Student: The target is a DUF1450 domain-containing protein from Enterococcus, possibly just one domain of it, and the binder is a 92-residue minibinder.

Target sequence: MKPLIEFCEQNLSRQGNILLEDEELKEKADFLITSCLSMCELCGQKLFVMVEGEVIIADTTAELLEKVKSAIREWDEF

Starting binder: SSRLRRLMEEAARAIRARDYEAFYRLSMEFAEEARRARDLREAARAVEELKEAFKRVIFGGRSIGEVEEPERLPVEASRELARALRAVRRRQ

Folding the sequences together gives this model.
């Protein structure tokens, strides 16, 4: 079962397309984009996504990508 | 347990009928049942099966990244199902 990655539309604009264009994530996960993940206070301060209901937070898109890859790989080990 | 399987099947029917309120309600009851299940492998399989039914409806054969602004209730239910699956896996 491929894990679901959810993006907040506004936060995604700050991230750029790096996660959406990553070949490993495109192969191993499903993407869902919503207008609001109910994290408005976090949105202006950090980059984030939600992986299978767990919030992943980072200061840079590169850090976010690596954390998300780790979460996806851990999900695959189940 | 037969109750766990029945709840999963009812929730799957609800999402296939796009009855999002029923899907949410049944998924919450199902998630609680899964968290207290004794057969952890069966519980994990049932949660995975319901999550696949959700994704099949929400994506509807669309490509990755093409779904925007999905219905809020079924997505919220999906997050609780994911949390239930983690809880079951951690007990194993």
């Amino acid at each position: 079962m491929k894990p679901l990655i959810e993006f907040c539309e506004q936060n995604l604009s700050r991230q750029g397309n790096i996660l959406l264009e990553d070949e490993e994530l495109k192969e191993k996960a499903d993407f869902l984009i919503t207008s609001c993940l109910s994290m408005c206070e976090l949105c202006g301060q950090k980059l984030f996504v939600m992986v299978e209901g767990e919030v992943i937070i980072a200061d840079t898109t590169a850090e976010l990508l690596e954390k998300v890859k780790s979460a996806i790989r851990e999900w695959d080990e189940f | 347990s037969s109750r766990l399987r029945r709840l999963m099947e009812e929730a799957a029917r609800a999402i296939r009928a796009r009855d999002y309120e029923a899907f949410y309600r049944l998924s919450m009851e199902f998630a609680e049942e899964a968290r207290r299940a004794r057969d952890l492998r069966e519980a994990a399989r049932a949660v995975e099966e319901l999550k696949e039914a959700f994704k099949r409806v929400i994506f509807g054969g669309r490509s990755i990244g093409e779904v925007e602004e999905p219905e809020r209730l079924p997505v919220e239910a999906s997050r609780e199902l994911a949390r239930a699956l983690r809880a079951v896996r951690r007990r194993q």

Where do they meet?

Tutor: The site covers the target's N-terminus, its strand from D30 to S35, the turn around E52 and G53, and W75 and F78 near its C-terminus. The binder meets it with helix 3, a short strand and helix 4. All the structures and outcomes we discuss are computed, and none is measured.

Student: The first trial is I64M. I64, on the binder's strand, rests against target F31. What happens?

Tutor: The edit is predicted to stabilize the complex, so this variant becomes the working design, the basis for further edits and comparisons. M64 also lies against F31, so the contacts don't explain the gain. A flexible, unbranched side chain may simply fit more easily.

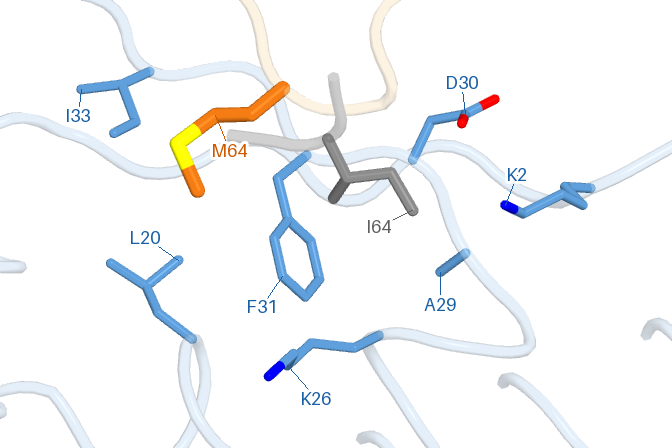
I64M near target K26, F31 and I33, with the old side chain gray, the new one orange and target residues blue. Dashes in these pictures mark polar contacts in a single prediction; some don't hold up in repeat predictions, and the text doesn't count them.

Student: R79, in binder helix 4, forms a salt bridge with target E6 and touches M50 and G53. What does R79H do?

Tutor: It is expected to reduce affinity, and R79 stays. Histidine keeps those neighbours but offers E6 a hydrogen bond in place of the salt bridge. Since histidine is mostly uncharged, the missing charge is the likely cost.

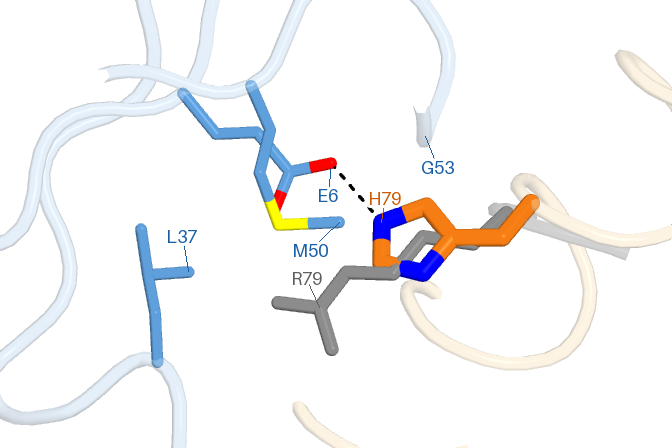
R79H among target E6, L37, M50 and G53.

Student: And F59L? In helix 3, the binder's F59 contacts target L4, D30, F31 and L32.

Tutor: This is expected to enhance affinity, and it joins the working design. L59 touches only D30, so added contact cannot be the reason. Perhaps the aromatic ring crowds the target's strand and leucine lets the chains settle together.

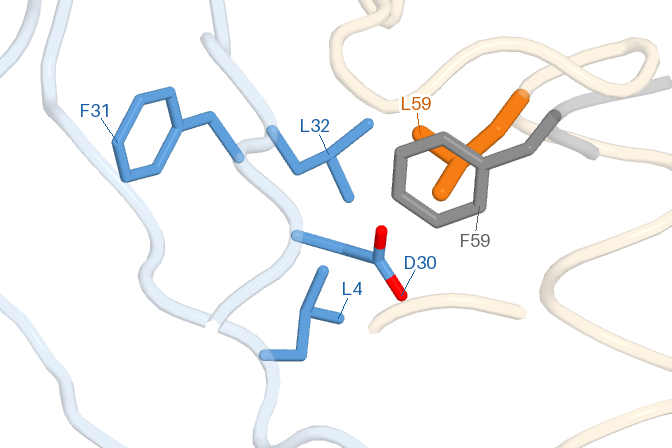
F59L beside target L4, D30, F31 and L32.

Student: Binder R86, in helix 4, pairs with target E54, leans on E52 and hydrogen-bonds to the backbone of V51 and E52. How does R86K fare?

Tutor: Predicted affinity is about the same, so R86 remains. Lysine keeps the E54 salt bridge without the backbone hydrogen bonds, which suggests those bonds add little.

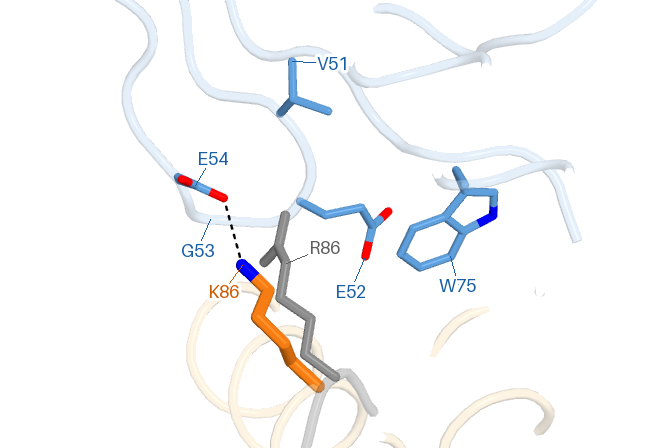
R86K with target V51, E52, G53, E54 and W75.

Student: S78, in the same binder helix, only grazes target L4. What about S78F?

Tutor: The complex is predicted to be about as stable as before, and serine stays. The ring reaches target L4 and E52, but binder R86 loses its bond to target V51, and binder R89 leaves target W75. Gains and losses may cancel.

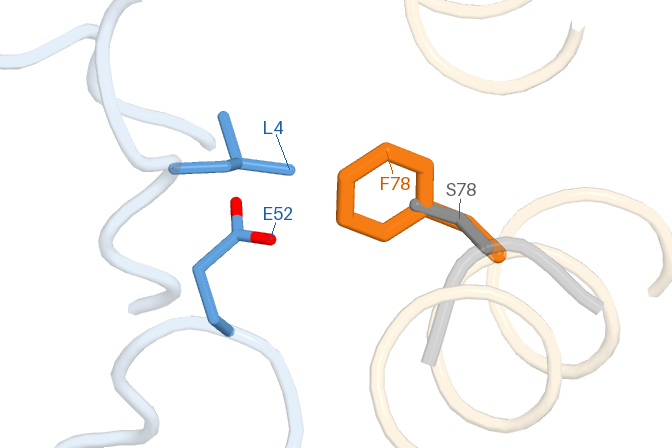
S78F next to target L4 and E52.

Student: K51, in binder helix 3, lies against target M1 and makes a salt bridge with target E52. What follows from K51G?

Tutor: It is predicted to destabilize the complex greatly, so K51 is retained. Glycine holds no lasting contact with the target. The binder's strand also rearranges: S63 and G65 lose backbone bonds to target F31, while E68 gains one to target I33. Losing the side chain probably removes an anchor, and glycine may loosen the helix too.

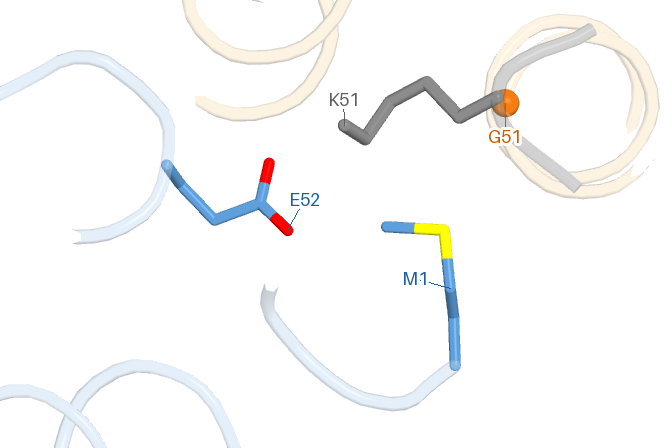
K51G with target M1 and E52.

Student: The binder has its own E52, in helix 3, touching target M1. What does E52F do?

Tutor: A large reduction in affinity is expected, and the edit is dropped. F52 still touches M1, but binder E48 no longer does, and binder K55 loses its packing against target D30. The bulky ring may disturb how this helix sits.

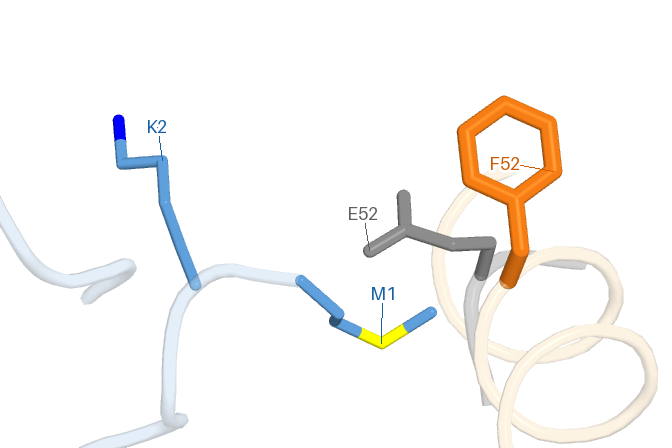
Binder E52F beside target M1 and K2.

Student: And E52R, at that same contact with M1?

Tutor: It is expected to reduce affinity, so glutamate stays. Arginine hardly reaches M1, and the binder loses K55's packing on target D30 and the bonds from S63 and G65 to target F31. Both replacements remove a negative charge, which may suit the target's positive N-terminus and K2.

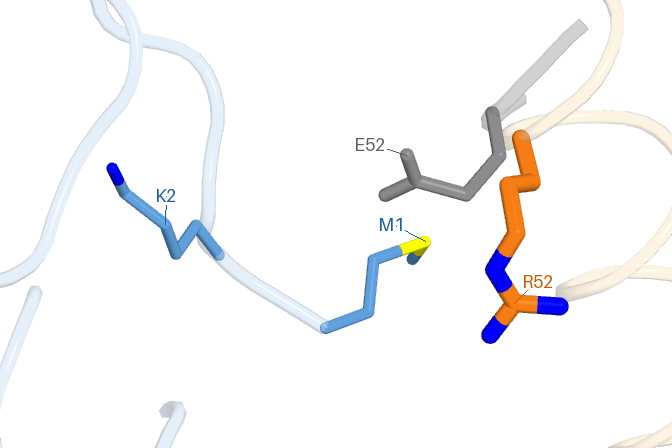
Binder E52R beside target M1 and K2.

Student: A82, in binder helix 4, sits against target E52. How does A82N turn out?

Tutor: It is predicted to destabilize the complex markedly and is set aside. N82 still meets target E52, while binder K55 loses its packing against target D30. There may be too little room for asparagine, so that the binder has to shift.

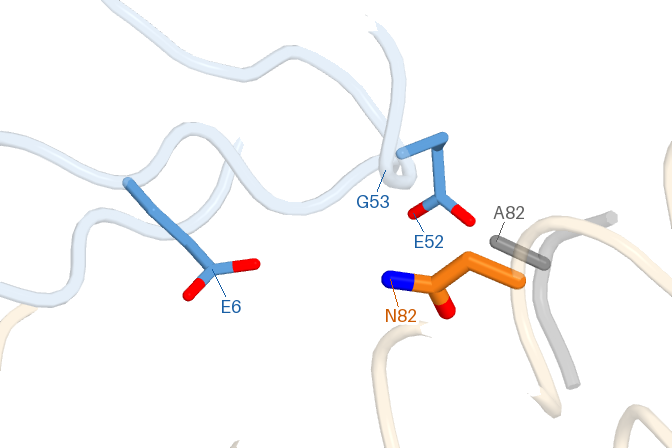
A82N near target E6, E52 and G53.

Student: On the binder's strand, V67 touches target L32 and shares a backbone hydrogen bond with I33. What about V67A?

Tutor: Expected affinity hardly moves, and V67 stays. Alanine makes no persistent contact, and binder S63 loses its bond to target F31, though binder E69 gains one to the backbone of target S35. The contacts don't readily explain why the losses cost so little.

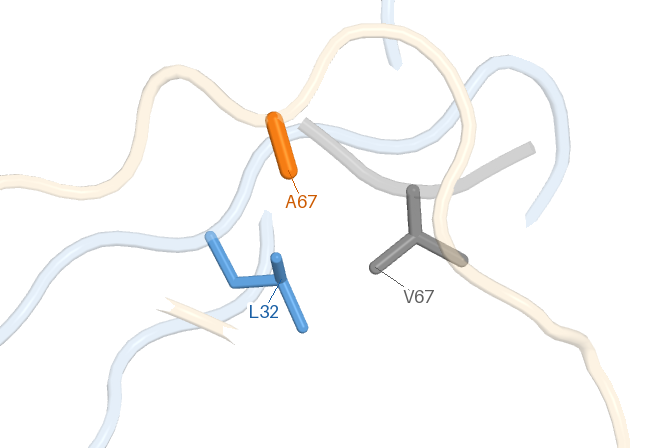
V67A near target L32, with the old binder laid onto the new pose.

Student: Back to binder R86, with its salt bridge to target E54 and its backbone bonds. What does R86M do?

Tutor: It leaves predicted stability essentially unchanged and isn't adopted. Methionine gives up the polar contacts and lies against target W75 and F78. Hydrophobic packing may make up the difference.

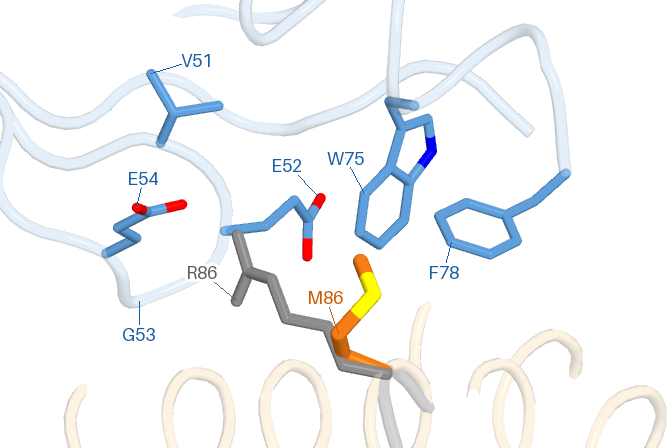
R86M among target V51, E52, E54, W75 and F78.

Student: And if R86Y replaces that same arginine?

Tutor: No real change in affinity is expected, so the working design keeps R86. Tyrosine rests on target F78, and elsewhere binder R72 gains a hydrogen bond to target S38. Position 86 seems able to use either the acidic or the aromatic surface nearby.

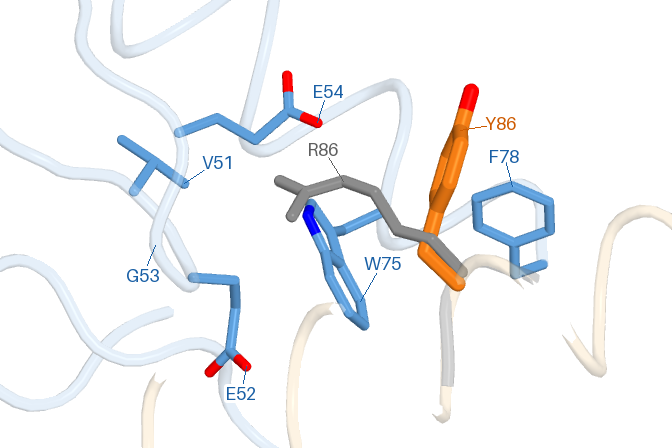
R86Y among target V51, E52, E54, W75 and F78.

Student: What about A82K, at the binder alanine that touches target E52?

Tutor: It is expected to reduce affinity sharply and isn't kept. The prediction gives no reliable placement for this binder, so there are no new contacts to describe. Lysine could in principle pair with the glutamate, but it is probably too large for the space.

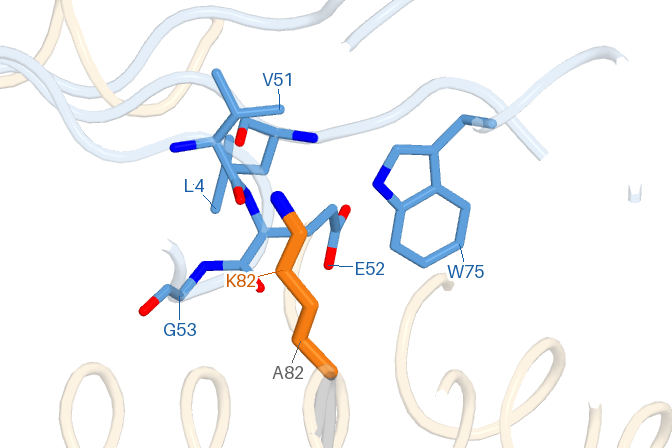
A82K laid onto the earlier design's pose, near target L4, V51, E52, G53 and W75.

Student: K51H changes the binder lysine that touches target M1 and pairs with target E52. What is the result?

Tutor: Predicted stability holds level, and K51 stays. Histidine touches both residues and hydrogen-bonds to the glutamate. Set beside K51G, this suggests that reaching these partners matters more than carrying a full charge.

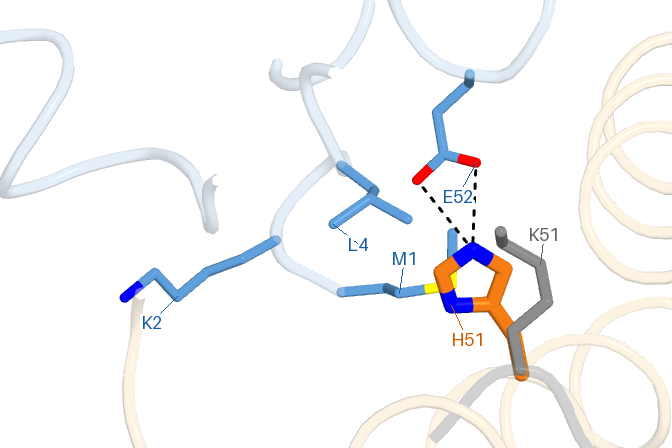
K51H with target M1, K2, L4 and E52.

Student: And A82G, which removes the binder methyl group lying against target E52?

Tutor: That is predicted to stabilize the complex, and it enters the working design alongside I64M and F59L. G82 only brushes target E52 and W75, but binder R83 now packs against target G53, L85 against target M1, and V67 against target T34. Glycine usually costs helix stability, but here it probably lets helix 4 approach more closely.

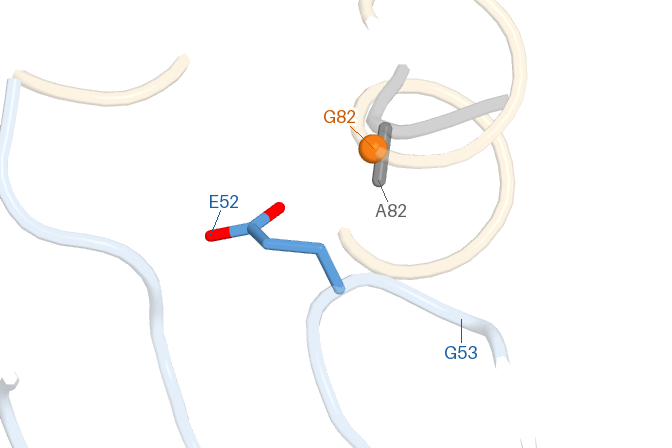
A82G facing target E52 and G53.

Student: L85, in binder helix 4, now touches target M1 and W75. How does L85F do?

Tutor: Affinity is expected to be much the same, so L85 remains. The ring keeps both partners and adds target F78, which binder R86 also reaches. However, binder E52 leaves M1 and binder R89 leaves W75, so the packing seems merely redistributed.

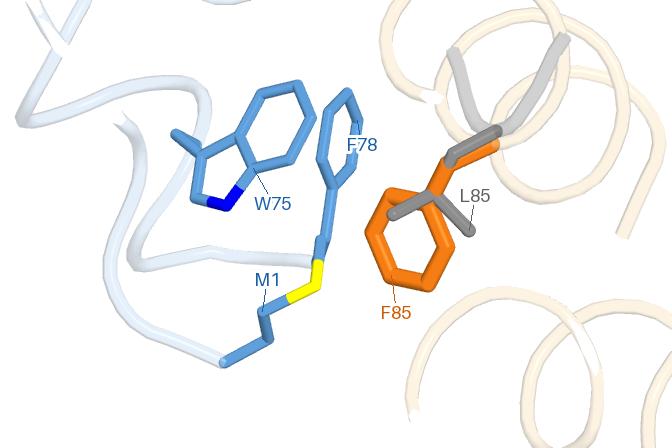
L85F among target M1, W75 and F78.

Student: M64, on the binder's strand, rests on target F31. What does M64L change?

Tutor: It makes little difference to predicted stability, and methionine stays. Leucine contacts target I33 as well as F31, with no evident benefit. The position apparently accepts more than one hydrophobic shape.

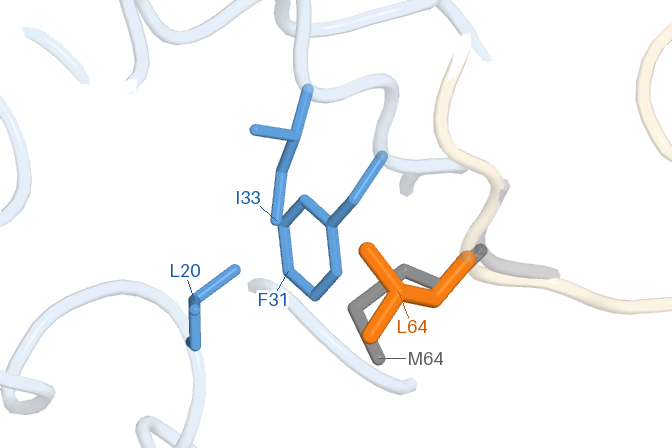
M64L beside target L20, F31 and I33.

Student: And M64Y, at that same contact with F31?

Tutor: Expected affinity is again similar, so M64 is kept. Tyrosine touches target F31 and I33, and binder S63 gains a hydrogen bond to target D30. Unlike isoleucine, none of methionine, leucine and tyrosine branches at the beta carbon, which may be what suits this spot.

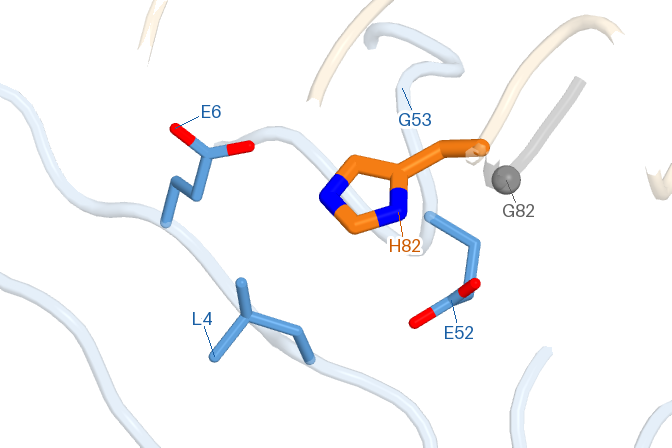
G82H near target L4, E6, E52 and G53.

Student: That close-up concerns a different edit, G82H, which comes between M64L and M64Y in the order of trials. Binder G82 only brushes target E52 and W75. How does histidine fare there?

Tutor: G82H is predicted to destabilize the complex severely, and glycine stays. H82 presses on target E52, while binder R83, L85 and R86 lose their packing against target G53, M1 and W75 respectively. The ring probably props helix 4 away. M64Y is therefore made and compared with G82 still in place.

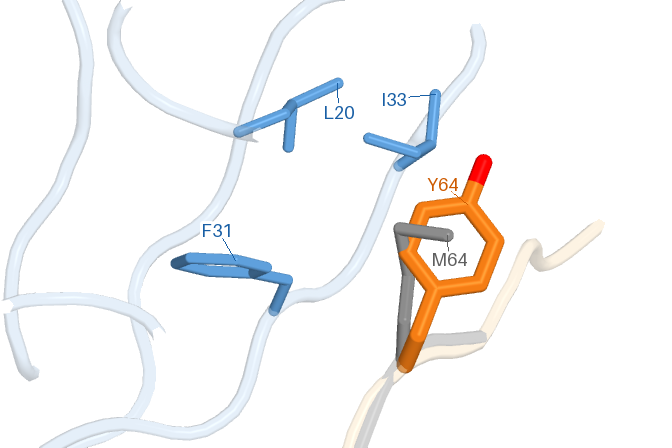
M64Y beside target L20, F31 and I33.

Student: Which design comes out best overall?

Tutor: The one carrying F59L+I64M+A82G. Together these edits are expected to enhance affinity greatly over the start, and the interface is predicted with confidence.

Final binder: SSRLRRLMEEAARAIRARDYEAFYRLSMEFAEEARRARDLREAARAVEELKEAFKRVILGGRSMGEVEEPERLPVEASRELGRALRAVRRRQ

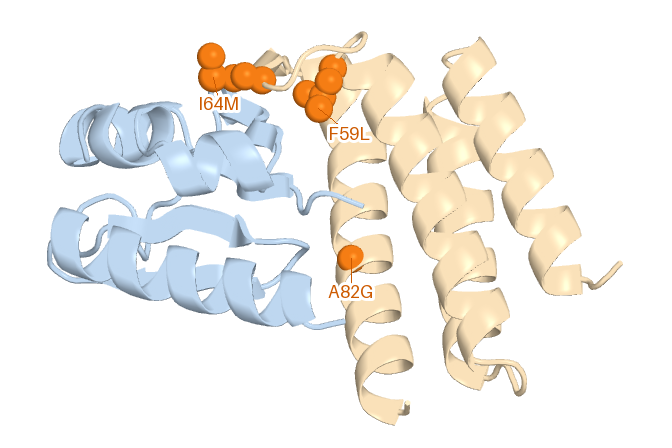
The final complex, with the target pale blue, the binder pale orange and side chains that differ from the start as orange spheres.

Student: So what does this target want from a binder?

Tutor: The predictions favor a close fit of helix 4 against the target's turn at E52 and G53. Binder position 82 should be tiny: glycine does best, alanine next, and asparagine, lysine and histidine are to be avoided. At binder position 79, arginine paired with target E6 is preferred to histidine.

In helix 3, they favor a residue at 51 that reaches target M1 and bonds to target E52, such as lysine or histidine, and they disfavor glycine. Binder position 52 does better with glutamate than with an aromatic or positive side chain, and 59 does better with leucine than with phenylalanine.

The binder's strand pairs with the backbone of target F31 and I33, with methionine at 64 favored over isoleucine, and leucine or tyrosine about as good as methionine. Binder positions 67, 78, 85 and 86 tolerate the replacements tried. Overall, the predictions favor keeping the polar residues at 51, 52 and 79 and avoiding bulk where the chains come closest.